# Mutations in a minibinder against a Pseudomonas acyl carrier protein

The starting design was a 90-residue helical minibinder, modelled with its first two helices against an acyl carrier protein from an unclassified Pseudomonas. All structures and changes in binding here were computed, not measured.

Target sequence: MNATPLAVIADYFLREPNELLPHLHLIDDLGADSLEILEITEALNERLGIDIPERQLAHIRTVGELCALAHSQIR

Starting binder sequence: SEESIMAEIDFKLALLFRALAERSDVPSEEVRELYKEINREFRRIDFDEALDFLDWAQDLIEEKFEGEPGEIAELIEDVLDALRDRVRRQ

A model of the two together, with the target as the first chain:
């Protein structure tokens, strides 16, 4: 399958997509820091051919929220 | 809210360290380790300590990156300005 936002995020955390439930917090549950969230976003932009607005990342807390933001940038 | 303010400061710190990592005169692994050290301390403080924390972080960054300070200083000032604005509104 071509990359989806969930697949890209799961790859970053070395997990299967079905292990990354939408309500999991990127920081509190998955142990990311904000620099890692920027890295994930760069991977999303590159692999999906999109341009996620970085100013909105400060308010992203969960896997589902990051996926939704990425999806909003896909045609 | 206090959580929203802290999240914005945390994000600006991440942007600062991304900019530092892009500089060619410092290894990216060393920049990342410094970020992890500063981020550990940031997670232990509350909002009332945030200004003192940023002063400490700025001193540590300047000590570690003894190069031309212009772009780094500008990024640090952006973070400090955001924090000062939030404090004034309280």
């Amino acid at each position: 399958m071509n990359a989806t936002p969930l697949a890209v995020i799961a790859d970053y955390f070395l997990r299967e997509p079905n292990e990354l439930l939408p309500h999991l917090h990127l920081i509190d549950d998955l142990g990311a820091d904000s620099l890692e969230i920027l890295e994930i976003t760069e991977a999303l932009n590159e692999r999906l051919g999109i341009d996620i607005p970085e100013r909105q990342l400060a308010h992203i807390r969960t896997v589902g929220e990051l996926c939704a933001l990425a999806h909003s940038q896909i045609r | 809210s206090e959580e929203s303010i802290m999240a914005e400061i945390d994000f600006k710190l991440a942007l600062l360290f991304r900019a530092l990592a892009e500089r060619s005169d410092v290894p990216s692994e060393e920049v990342r380790e410094l970020y992890k050290e500063i981020n550990r301390e940031f997670r232990r403080i509350d909002f009332d300590e945030a200004l003192d924390f940023l002063d400490w972080a700025q001193d540590l960054i300047e000590e570690k990156f003894e190069g031309e300070p212009g772009e780094i200083a500008e990024l640090i000032e952006d973070v400090l300005d955001a924090l000062r604005d939030r404090v004034r509104r309280q």

Binder helix 1 lay across target residues Ser34, Leu35, Leu38, Glu42, Glu54, Leu57 and Ala58, while helix 2 met Asp33, Leu35 and Glu39. Each mutant was compared with its parent, the best design up to that point.

## Leucine in place of Phe11

Phe11, on binder helix 1, rested against target Glu54, Leu57 and Ala58. With leucine there, predicted affinity weakened, and the mutant could not be placed reliably on the target. In this parent, the smaller side chain may have covered the patch too poorly.

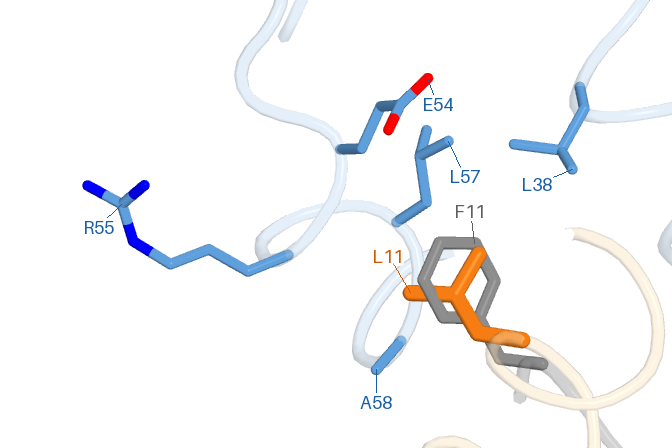
Leucine in place of Phe11 near target Glu54, Leu57 and Ala58, with the old side chain gray, the new one orange and target residues blue. These views use one predicted model apiece and draw its polar contacts as dashes; only those that persist from model to model count as bonds in the text.

## Threonine in place of Leu15

Leu15, one turn along helix 1, touched target Leu38. The prediction flagged a large affinity loss for threonine, with no dependable pose. A short, partly polar side chain was probably a poor partner for the target's leucine.

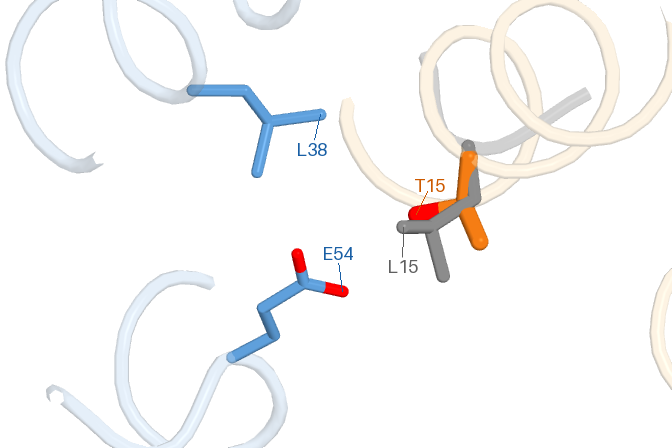
Threonine in place of Leu15, beside target Leu38 and Glu54.

## Phenylalanine in place of Arg18

Arg18 on binder helix 1 formed salt bridges with target Glu42 and Glu54. Phenylalanine greatly weakened the modelled interaction and left the pose uncertain. An uncharged ring cannot form those bridges, which likely explained the loss.

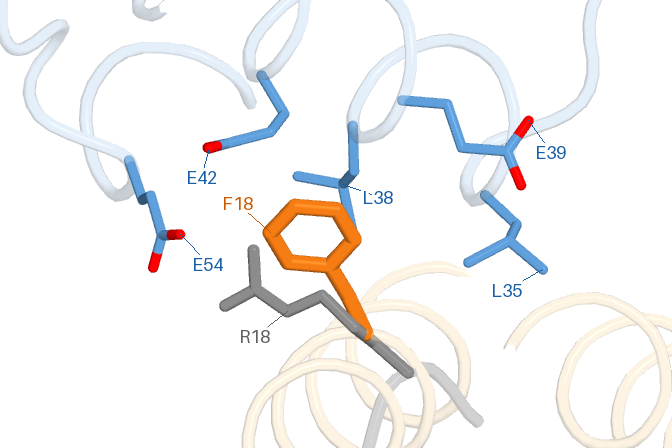
Phenylalanine in place of Arg18, near target Glu42 and Glu54.

## Valine in place of Leu15

This mutation put another nonpolar residue at the binder's contact with target Leu38. The mutant was expected to bind far more weakly than the parent, and no reliable pose emerged. Valine and threonine are both short and branched at the beta carbon, so limited reach or poor helix formation could explain both results.

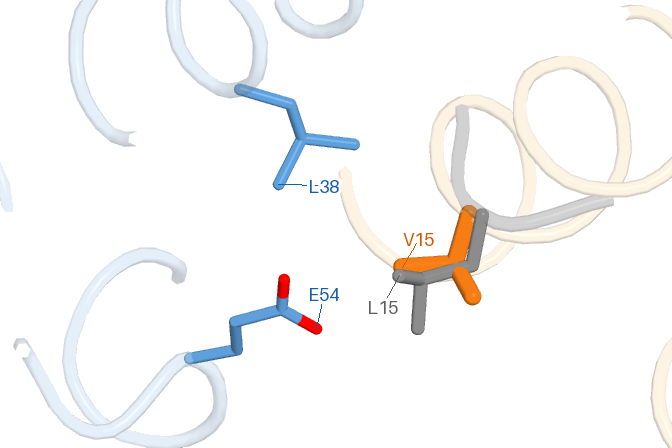
Valine in place of Leu15, beside target Leu38 and Glu54.

## Aspartate in place of Lys12

Lys12 on binder helix 1 had no lasting contact with the target. Aspartate appeared beneficial to predicted binding, and this mutant became the parent. Asp12 had no consistent partner either, so its contacts did not explain the gain.

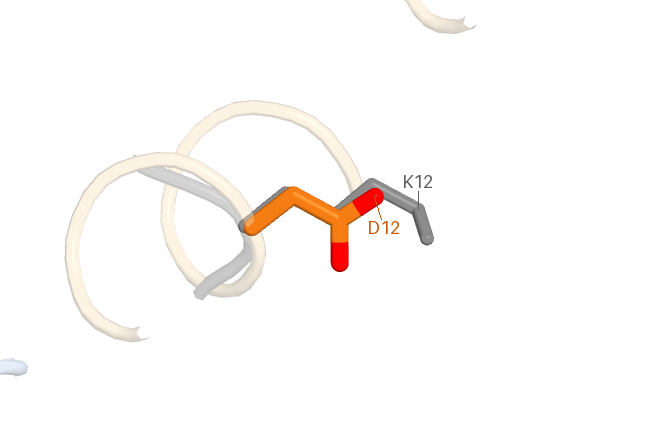
Aspartate in place of Lys12, with no target residue close enough to draw.

## Glutamate in place of Arg23

Arg23, late in binder helix 1, did not engage the target. Predicted binding held with glutamate, and the parent was retained. Glu23 also stayed clear, probably too distant for the charge reversal to matter.

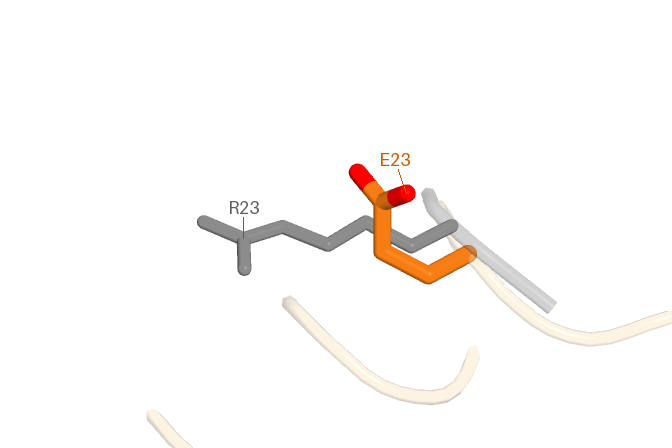
Glutamate in place of Arg23, with no target residue near enough to show.

## Leucine in place of Ala14

Ala14 on binder helix 1 sat against target Ser34 and Leu35. Leucine sharply weakened computed affinity, and the complex had no trustworthy arrangement. A space suited to a methyl group probably could not take the extra bulk.

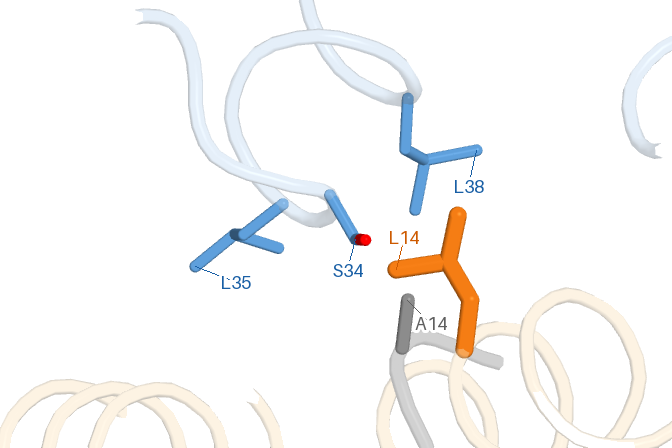
Leucine in place of Ala14, beside target Ser34, Leu35 and Leu38.

## Lysine in place of Tyr35

Tyr35 on binder helix 2 lay against target Asp33 and Leu35 and hydrogen-bonded to the latter's backbone. Lysine was flagged for a large predicted loss of affinity, without a convincing pose. Despite the nearby acid, a positive charge apparently could not replace the ring's broad surface and its hydroxyl.

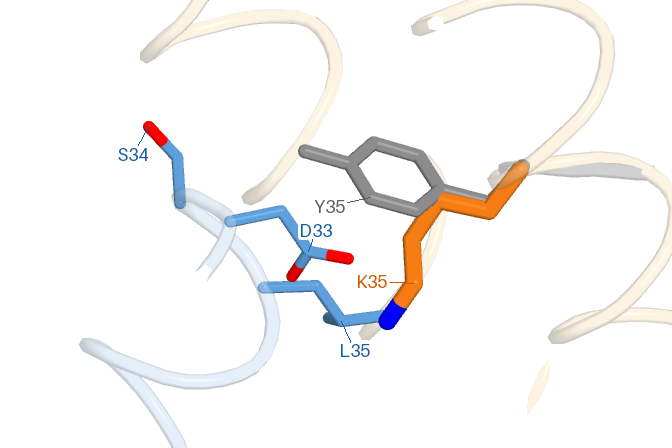
Lysine in place of Tyr35, laid onto the earlier design's pose beside target Asp33, Ser34 and Leu35.

## Methionine in place of Leu15

Here the binder residue facing target Leu38 became longer and unbranched. Methionine left the modelled interaction about the same and was not adopted. It still touched Leu38, suggesting that it had the reach valine and threonine lacked. Elsewhere, binder Asp12 gained a salt bridge to target Arg55, while binder Lys36 lost one to target Glu36.

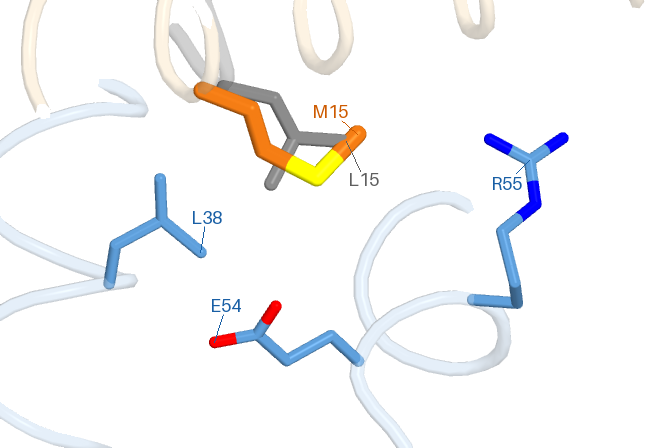
Methionine in place of Leu15, near target Leu38, Glu54 and Arg55.

## Serine in place of Phe11

In the Asp12 parent, Phe11 touched target Leu38 as well as Glu54, Leu57 and Ala58. The serine mutant was expected to bind much more weakly. Ser11 kept no regular contact with the target, presumably being too small and polar to cover this patch.

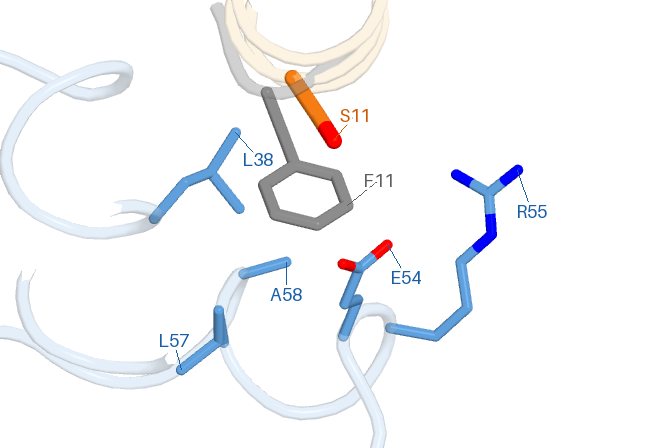
Serine in place of Phe11, near target Leu38, Glu54, Leu57 and Ala58.

## Glutamate in place of Arg43

Arg43 on binder helix 2 only grazed target Ile27 and Ser34. Glutamate appeared detrimental to predicted binding, and it lost even that light contact. A shorter, negative side chain may have been unwelcome beside this acidic target.

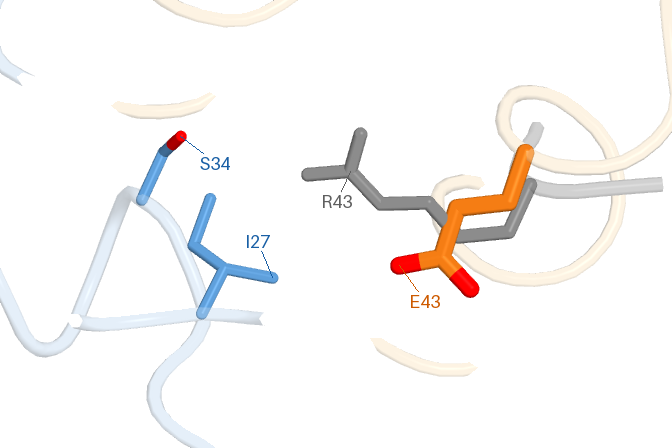
Glutamate in place of Arg43, near target Ile27 and Ser34.

## Arginine in place of Lys36

Lys36 on binder helix 2 formed salt bridges with target Asp33 and Glu36. With arginine, computed binding held, and the parent stayed. Arg36 merely brushed Asp33, suggesting that a nearby positive charge sufficed or that the bridges contributed little.

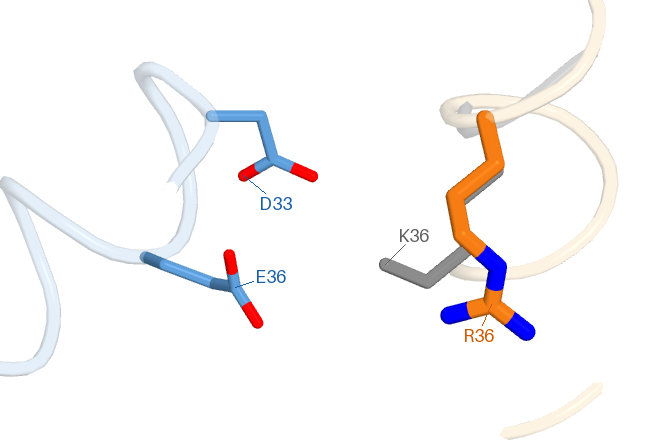
Arginine in place of Lys36, near target Asp33 and Glu36.

## Leucine in place of Phe11, with Asp12 present

Leucine again replaced the ring that lay against target Leu38, Glu54, Leu57 and Ala58. Predicted affinity improved greatly, and this mutant became the parent.

Leu11 settled against target Arg55 and Ala58, and binder Asp12 gained a salt bridge to Arg55. The same mutation had lowered predicted affinity in the starting design, which differed only in having Lys12. Leucine may have let Arg55 approach, an arrangement that aspartate would reward and lysine would oppose.

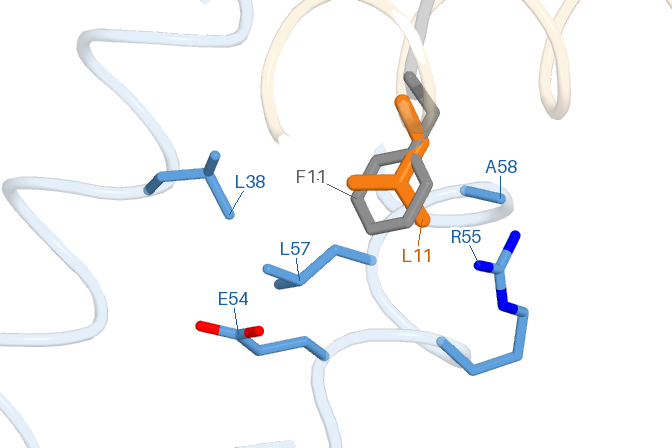
Leucine in place of Phe11, near target Leu38, Glu54, Arg55, Leu57 and Ala58.

## Threonine in place of Ile5

Ile5, early in binder helix 1, made no sustained target contact. Threonine registered as making little difference to predicted affinity and was not kept. It too lay outside the interface, which likely explained the tolerance.

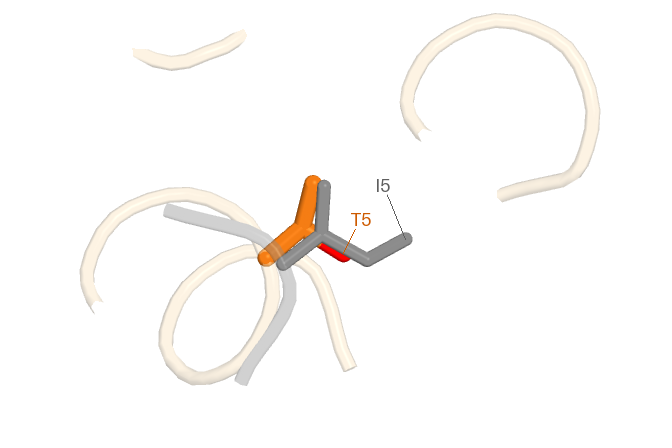
Threonine in place of Ile5, with no target residue within drawing range.

## Alanine in place of Arg89

Arg89 on binder helix 4 had no regular target partner. Alanine left the modelled interaction essentially alone, and the parent stood. Ala89 had no partner either, so the long side chain seemed dispensable.

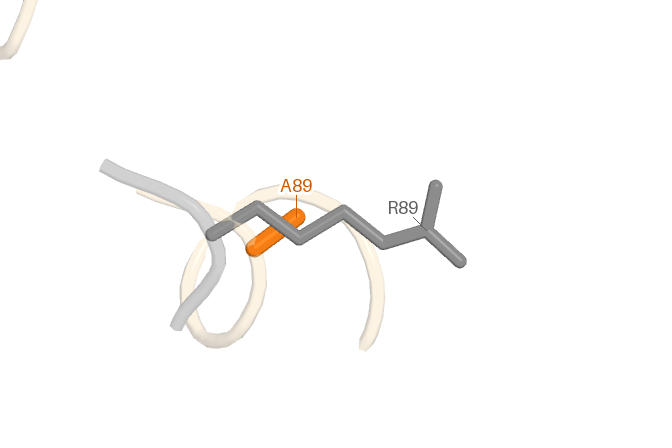
Alanine in place of Arg89, with no target residue close enough to draw.

## Alanine in place of Asp52

Asp52 on binder helix 3 lay off the interface. The alanine mutant was expected to bind on par with the parent and was set aside. Ala52 did not engage the target, and removing a distant negative charge apparently mattered little.

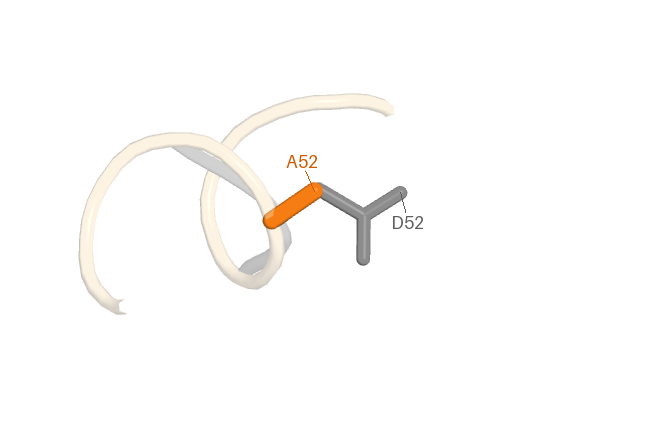
Alanine in place of Asp52, with no target residue near enough to show.

## Glutamate in place of Arg23, with Leu11 and Asp12 present

Binder Arg23 still had no persistent target contact in this parent. Glutamate again appeared inconsequential for predicted binding and was not adopted. As before, it stayed out of the interface.

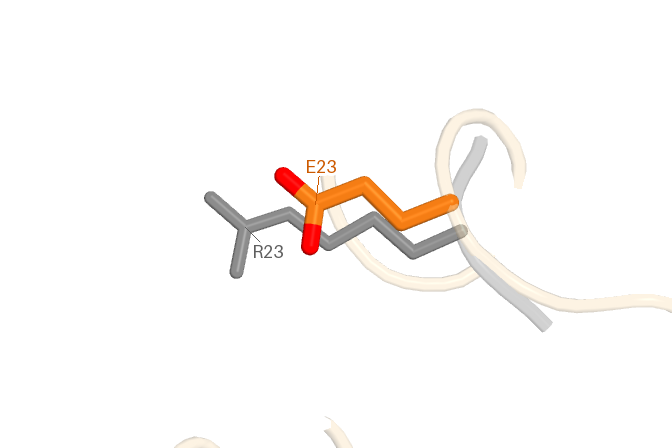
Glutamate in place of Arg23, with no target residue within drawing range.

## The resulting design

The best design carried leucine in place of Phe11 and aspartate in place of Lys12. It had a confidently modelled interface and was predicted to bind far better than the start.

Final binder sequence: SEESIMAEIDLDLALLFRALAERSDVPSEEVRELYKEINREFRRIDFDEALDFLDWAQDLIEEKFEGEPGEIAELIEDVLDALRDRVRRQ

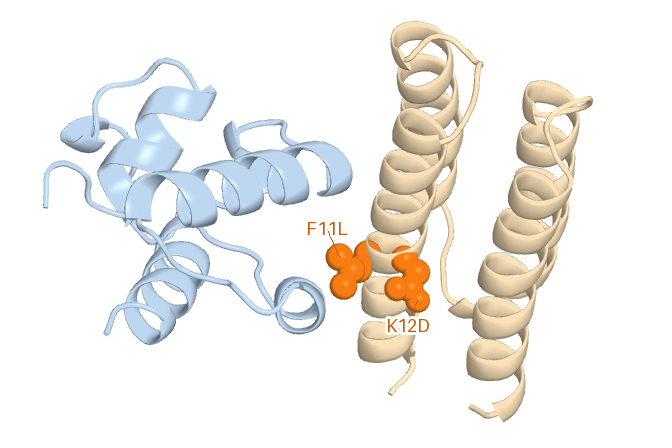
The whole final complex, with the target pale blue, the binder pale orange and the side chains that differ from the start as orange spheres.

## What this target wants from a binder

On binder helix 1, the predictions favored leucine at position 11 against target Arg55 and Ala58, provided aspartate at 12 was there to pair with Arg55. They also favored small alanine at 14 against target Ser34 and Leu35, leucine or methionine at 15 against Leu38, and arginine at 18 bridging Glu42 and Glu54.

On helix 2, they favored tyrosine at 35, covering target Asp33 and Leu35 and hydrogen-bonding to the backbone of Ser34 and Leu35. Lysine or arginine served at 36 near target Asp33, and arginine was preferred at 43 beside Ile27. Binder Ala7, Asp10 and Arg32 met target Ala58, Ser34 and Glu39 respectively, but were never varied.

The predictions argued against serine at binder position 11, bulk at 14, short beta-branched residues at 15, phenylalanine at 18, lysine at 35 and glutamate at 43. Leucine at 11 was disfavored beside Lys12, so these neighbors were best judged as a pair.